An antibody Fv against a CoA-binding protein

The target was a CoA-binding protein. Its site spanned helices and neighbouring loops, where exposed nonpolar side chains lay among charged ones.

Target sequence: MSIDEKTIREFLDKKNVIAVIGVSSDPEKYGNRVFFDLLKGGYKTYAVHKDGGKINNHERYTSIKNLPEKPDVVDIVVPPNITENIVKECKDLGIEKIWMQPGSESQKAIDYCNKNNMKTLYGVCIMVEKER

Starting antibody Fv: VH: DVQLQESGPSLVKPSQTLSLTCSVTGDSVSRDFWSWIRKFPGNRLEYMGYVDLDGNAYYNPSLKSRISITRDTSKNQYYLDLNSVTTEDTATYYCANFFLNYWGQGTLVTVSA VL: DIVLTQSPATLSVTPGNSVSLSCRASQSVDFHVHWYQQKSHESPRLLIKYASSLMSGIPSRFRGRGRGTRFRLSINSVETEDFGMYFCQQLDKKPSTFGGGTKLEIK

The two are predicted to dock like this:
Amino acid sequence: MSIDEKTIREFLDKKNVIAVIGVSSDPEKYGNRVFFDLLKGGYKTYAVHKDGGKINNHERYTSIKNLPEKPDVVDIVVPPNITENIVKECKDLGIEKIWMQPGSESQKAIDYCNKNNMKTLYGVCIMVEKER
Amino acid sequence: DVQLQESGPSLVKPSQTLSLTCSVTGDSVSRDFWSWIRKFPGNRLEYMGYVDLDGNAYYNPSLKSRISITRDTSKNQYYLDLNSVTTEDTATYYCANFFLNYWGQGTLVTVSA
Amino acid sequence: DIVLTQSPATLSVTPGNSVSLSCRASQSVDFHVHWYQQKSHESPRLLIKYASSLMSGIPSRFRGRGRGTRFRLSINSVETEDFGMYFCQQLDKKPSTFGGGTKLEIK
């Protein structure tokens, strides 16, 4: 597990643009809660979900490549097998900071990121670490 | 910072509507999701429902036909209305933010003839 | 509804000793369990989010663990300020539900 405080502060720099992957339209789902918590925290945050559309008047993009700008951090809230595909997409787009939320971790994805010099956080919740 | 204060009657008769107000300071009601929770005698907690950033409400199915949660952004308040109460609705009622890390002090509402 | 069963209902402990409080879910709720402390005449206080993430300002003697159906809150070296009620909450399945609580009291 990654618990490096320096890395956490680097990912949570207020200047970072964050993309949350797996933002369900259901406000009780973890991904939805993460997205709105980051917005409340003052982060410039984009929602990504294959279904697209809007949630509470926020655009929900269908993929990372469709975002209006390259995010600095990708925060992953999808099943581990999907995480494995997302990190490959991030590599292709030059995104180097990957945060896998609890329940989204994949050892294959972690190993892929390490091999490609992409920084990762996992095993800790972004909403909790944002409040420290 | 964020503070929540419940207000409303402490005694309500059966079959009436229980109406409570939560006054919020230190944050705007429009910038968070806001919840109602109640604690029955005997320490049983029940999550009643919440209102989201756009004013849409979501309710515990056990209360769906009787509950209304609304807000007034100009007064920085949100509200609970619980219709057709019985003595089984006697509880301490709390307002809280969505993540339940800010709670009001609670207000005891007794439903009695 | 998901039933959360907390045990024991009452736990008597001498300050300085360590304790573990149990919360069992009727079906898997993954890691989506929060823990609250409520002292007499106070509102609940969130201690731990998502099974193991300690809230800011909560002493490090509190520790949460678990996933699936079995969760525990541990308190190392209980202090007199720790006595009160402890509740677990699941927020994985609708509606969100709470356990019946464990009373931690002085022995």

All structures and outcomes described here were computed predictions, unverified by measurement. Numbering is sequential along each chain and follows no antibody scheme.

At the start, the heavy chain covered target Pro27, Arg33, Phe36 and Lys40, while the light chain lay over target Tyr30, Pro102, Met127 and Val128.

For the first variant, heavy-chain Phe98Leu + light-chain His32Arg + Ser53Gln + Ser56Thr, the predicted binding outlook was negative. No reliable pose emerged. The changes removed rings that had rested against target Pro27, Arg33 and Tyr30, a plausible cost, and the starting design was retained.

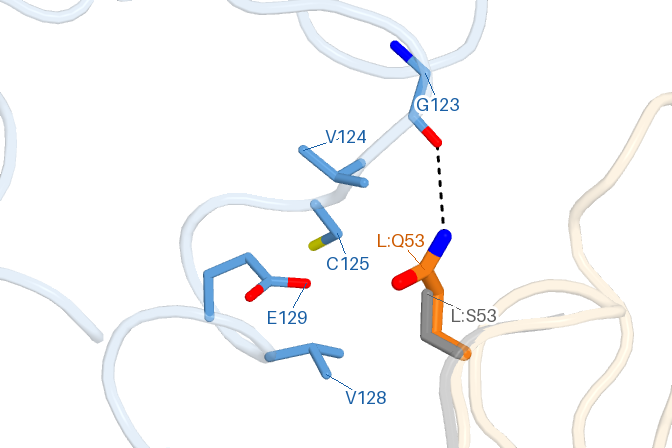
Light-chain Ser53Gln near target Cys125 and Val128, with the old side chain gray, the new one orange and target residues blue. Dashes in these pictures mark polar contacts in a single prediction; the discussion ignores those that don't recur across predictions.

Heavy-chain Asp32Trp + Phe33Trp + light-chain Lys49Trp merited a look, because it greatly improved predicted binding. Heavy-chain Trp32 kept contact with target Lys40 and added Phe36, while heavy-chain Trp33 still covered target Pro27 and Phe36. Light-chain Trp49, a framework residue, reached target Met127 as well as Val128. Broad indole rings probably buried these nonpolar patches more fully, although no single change could be credited. This became the best design so far.

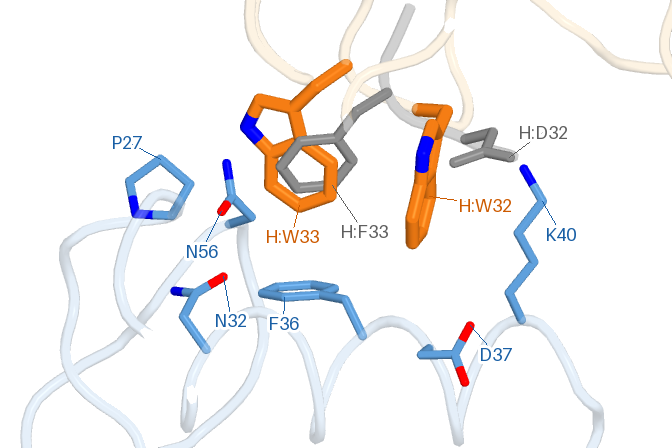
Heavy-chain Asp32Trp + Phe33Trp near target Pro27, Phe36 and Lys40.

Predicted affinity after light-chain Ser53Asn + Ser56Asn was sharply reduced. These CDR-L2 serines had only grazed target Cys125, Val128, Glu131 and Arg132. The variant could not be placed reliably, and such faint contacts did not explain the loss.

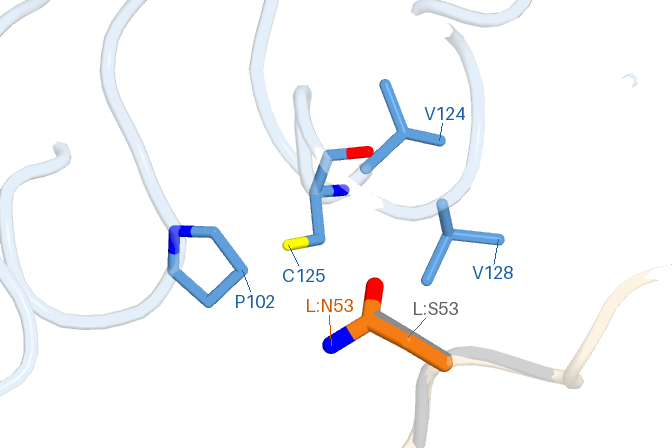
Light-chain Ser53Asn overlaid on the earlier pose, near target Cys125 and Val128.

With heavy-chain Phe98Arg + Phe99Tyr + light-chain His34Tyr + Asp92Ser, the computed outlook was strongly negative, and the pose was uncertain. Both CDR-H3 phenylalanines had lain against target Arg33. An arginine there may have been repelled, or the new tyrosines may have crowded the site.

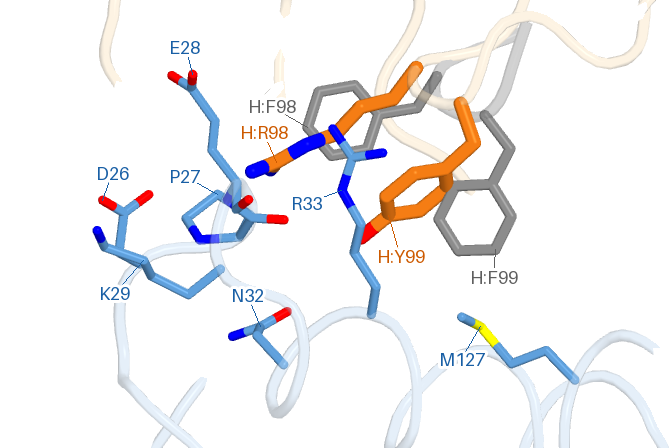
Heavy-chain Phe98Arg + Phe99Tyr overlaid on the earlier pose, near target Pro27, Arg33 and Met127.

Light-chain Phe31Asn + Ser53Gly + Ser56Thr was notable because it severely impaired modelled binding, leaving no dependable pose. In CDR-L1, Phe31 had covered target Tyr30, Pro102 and Gly103, a surface that a small polar amide would probably match poorly.

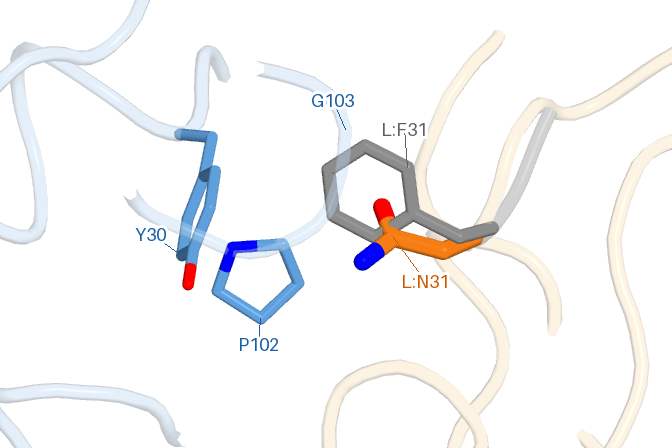
Light-chain Phe31Asn overlaid on the earlier pose, near target Tyr30, Pro102 and Gly103.

Expected affinity after heavy-chain Leu53Ile + Phe98Met + light-chain Leu91Ser was about unchanged. The isoleucine kept contact with target Asn56 but lost Phe36, and the methionine kept target Glu28 but lost Pro27 and Arg33. New polar bonds may have compensated, from light-chain Tyr50 to target Arg33 and from light-chain Asp92 to target Lys29. The changes were not kept.

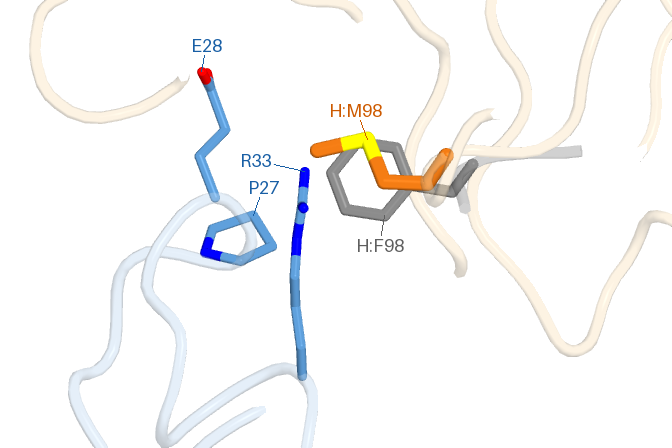
Heavy-chain Phe98Met near target Pro27, Glu28 and Arg33.

For light-chain Ser56Glu + Asp92Thr, the predicted outlook was much worse, with no trustworthy pose. The changes put an acid near target Glu131 and removed one near target Lys29. Both could have been electrostatically unfavourable, though the earlier contacts were marginal and target Arg132 also lay close to the serine.

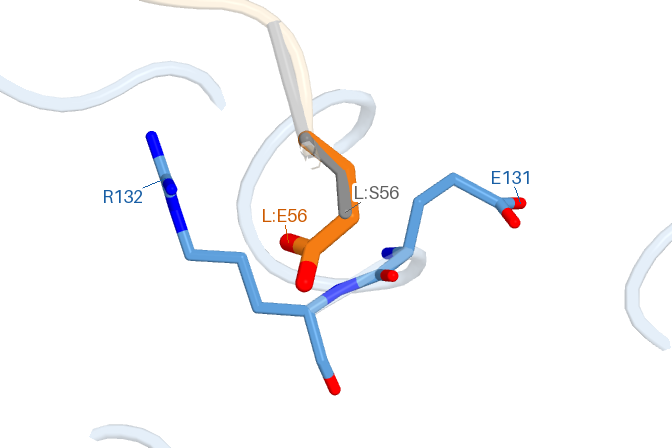
Light-chain Ser56Glu overlaid on the earlier pose, near target Glu131 and Arg132.

Heavy-chain Phe98Tyr + light-chain Phe31Asp + Ser53Asp + Lys94Phe deserved attention for a large fall in predicted binding. Its placement was unresolved. It gave up both the ring over target Tyr30 and the CDR-L3 lysine that had formed salt bridges with target Asp26 and Glu28, and either loss could have mattered.

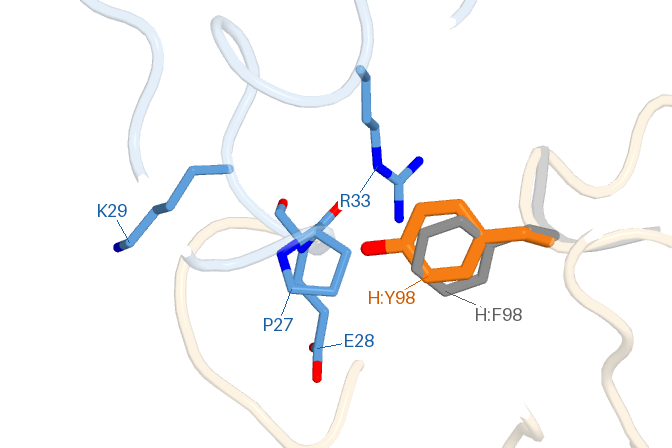
Heavy-chain Phe98Tyr overlaid on the earlier pose, near target Pro27, Glu28 and Arg33.

Computed affinity after heavy-chain Leu53Val + Phe99Leu + light-chain Phe31Ala + Leu54Met was greatly reduced, and no clear pose was found. The first three changes shrank side chains that had met target Phe36, Arg33 and Tyr30, respectively. This suggested that nonpolar character was not enough without the size to reach the surface.

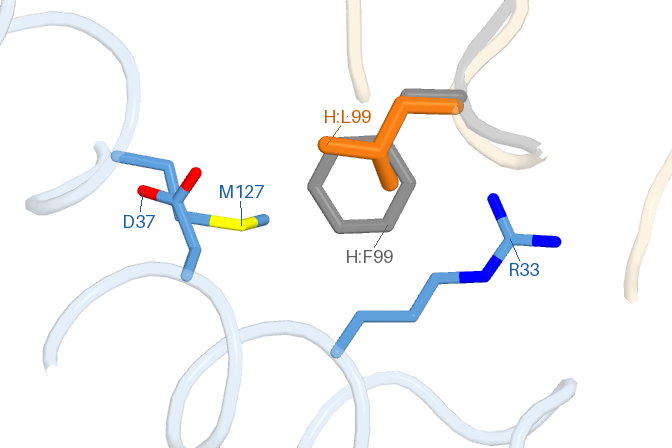
Heavy-chain Phe99Leu overlaid on the earlier pose, near target Arg33, Asp37 and Met127.

With heavy-chain Asp27Tyr + light-chain Trp49Phe, the modelled outlook was strongly negative and the pose doubtful. The CDR-H1 aspartate had paired with target Lys40, and the tryptophan had spanned target Met127 and Val128. The effects of the lost charge and the smaller ring could not be separated.

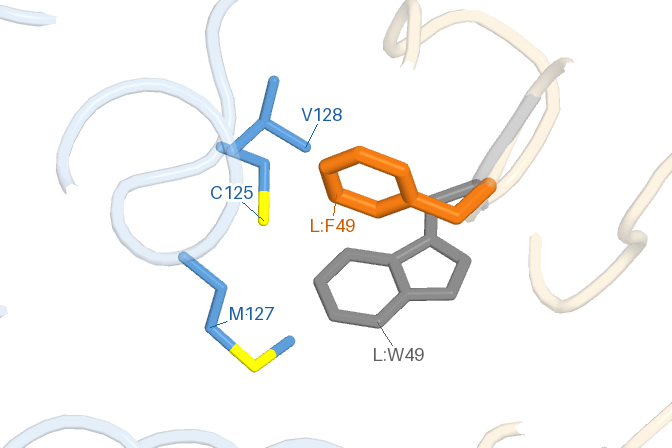
Light-chain Trp49Phe overlaid on the earlier pose, near target Met127 and Val128.

Heavy-chain Tyr58Leu was of interest because it improved predicted binding. Neither side chain at this CDR-H2 position touched the target consistently, so the contacts offered no explanation. The variant became the best design so far.

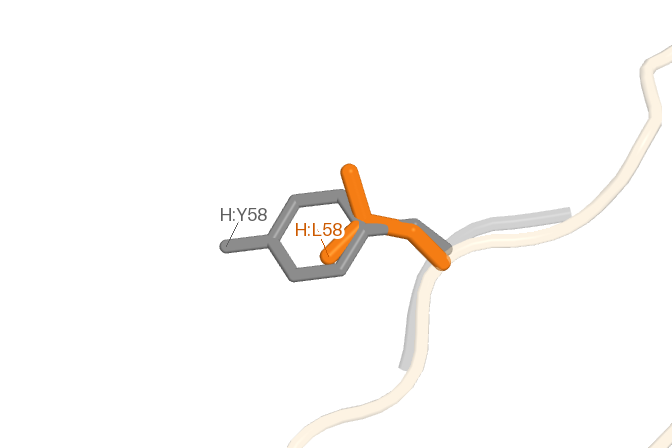
Heavy-chain Tyr58Leu, with no target residue close enough to be drawn.

Predicted affinity after heavy-chain Arg31Tyr + light-chain Ala51Ser + Leu91Glu + Lys94Arg was improved. Where leucine had only brushed target Arg33, light-chain Glu91 formed a salt bridge, and light-chain Tyr50 gained a hydrogen bond to the same arginine. Light-chain Arg94 preserved the pairing with target Asp26 and Glu28, the heavy-chain change removed a positive charge near target Lys40, and light-chain Ser51 made no lasting contact. Better charge matching was a plausible cause, and all four changes were carried forward.

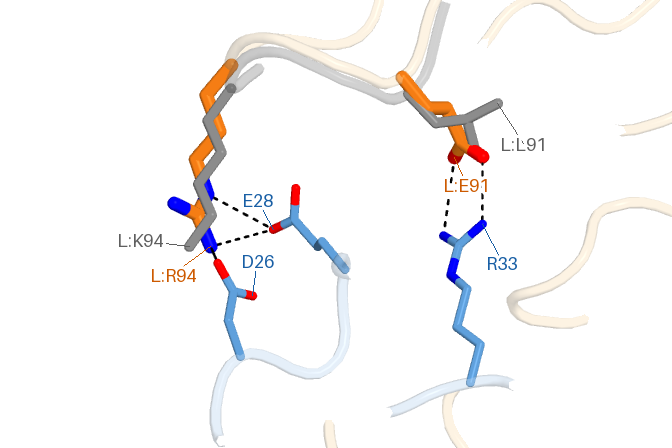
Light-chain Leu91Glu + Lys94Arg near target Asp26, Glu28 and Arg33.

For heavy-chain Tyr31Glu + Phe98His, the computed outlook was positive. The histidine gave up packing against target Glu28 but stayed against Pro27 and hydrogen-bonded to its backbone, which a phenyl ring cannot do. Light-chain Asp92 gained a backbone hydrogen bond with target Lys29, while heavy-chain Glu31 had no regular partner. The contacts pointed to the histidine, though it was not tested alone. Both changes entered the best design so far.

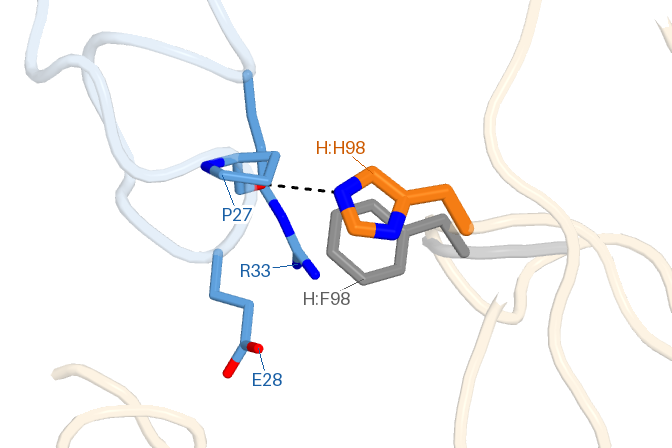
Heavy-chain Phe98His near target Pro27, Glu28 and Arg33.

Light-chain Met55Ile + Arg94Lys was instructive because it hardly moved predicted binding. Lysine paired with target Asp26 and Glu28 as arginine had, suggesting that either cation served, and the isoleucine, like the methionine, only skimmed target Val128. Neither change was adopted.

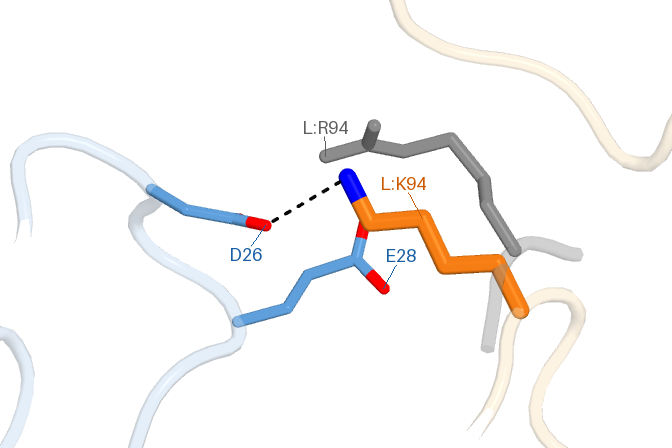
Light-chain Arg94Lys near target Asp26 and Glu28.

Expected affinity after heavy-chain His98Tyr was reduced. The tyrosine hydrogen-bonded to the backbone of target Pro27 and Glu28 and reached Arg33. However, heavy-chain Tyr50 lost its packing against target Pro27, and light-chain Asp92 lost its bond with target Lys29. The larger ring apparently gained contacts at its neighbours' expense, and histidine stayed.

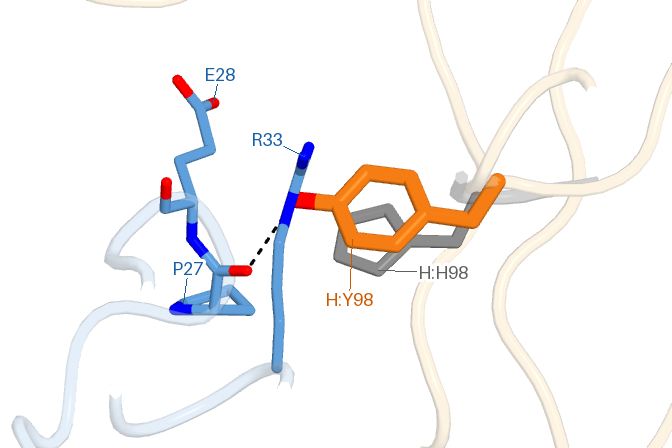
Heavy-chain His98Tyr near target Pro27, Glu28 and Arg33.

With heavy-chain Asp27Pro + Leu58Val + light-chain Leu54Gly + Arg94Tyr, the predicted outlook was far poorer, and no convincing pose remained. The variant lacked the charged partners of target Lys40, Asp26 and Glu28. Glycine may also have loosened CDR-L2 where it had made a backbone hydrogen bond with target Arg132.

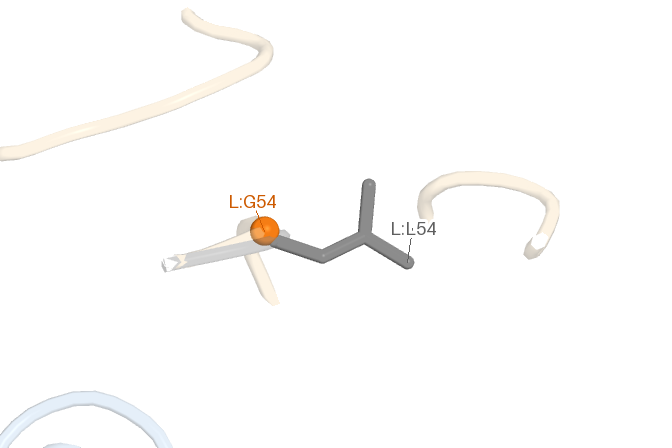
Light-chain Leu54Gly overlaid on the earlier pose, with no target residue close enough to be drawn.

The best design overall differed from the start by heavy-chain Arg31Glu + Asp32Trp + Phe33Trp + Tyr58Leu + Phe98His and light-chain Lys49Trp + Ala51Ser + Leu91Glu + Lys94Arg. It was predicted to bind far better than the starting design, through a confidently modelled interface.

Final sequence: VH: DVQLQESGPSLVKPSQTLSLTCSVTGDSVSEWWWSWIRKFPGNRLEYMGYVDLDGNALYNPSLKSRISITRDTSKNQYYLDLNSVTTEDTATYYCANHFLNYWGQGTLVTVSA VL: DIVLTQSPATLSVTPGNSVSLSCRASQSVDFHVHWYQQKSHESPRLLIWYSSSLMSGIPSRFRGRGRGTRFRLSINSVETEDFGMYFCQQEDKRPSTFGGGTKLEIK

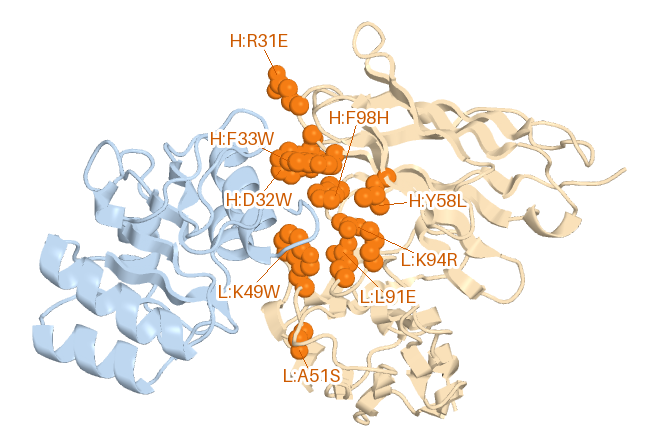
The final complex, with the target pale blue, the binder pale orange and side chains that differ from the start as orange spheres.

The predictions favoured large aromatic side chains over the target's nonpolar patches. Heavy-chain Trp32 and Trp33 lay around target Phe36, heavy-chain Phe99 and light-chain Trp49 met target Met127, and light-chain Phe31 and Tyr50 covered target Tyr30. Along target Pro27 and Glu28, rings able to hydrogen-bond were favoured: heavy-chain Tyr50 and the compact heavy-chain His98.

They also favoured complementary charges, with heavy-chain Asp27 facing target Lys40, light-chain Glu91 facing target Arg33, and arginine or lysine at light-chain position 94 facing target Asp26 and Glu28. Leucine was preferred to tyrosine at heavy-chain position 58, for no evident reason. The predictions argued against tyrosine at heavy-chain position 98 and, on the less direct evidence of combined changes, against shrinking the aromatics over the nonpolar patches, removing the salt bridges or replacing light-chain Ser53 and Ser56.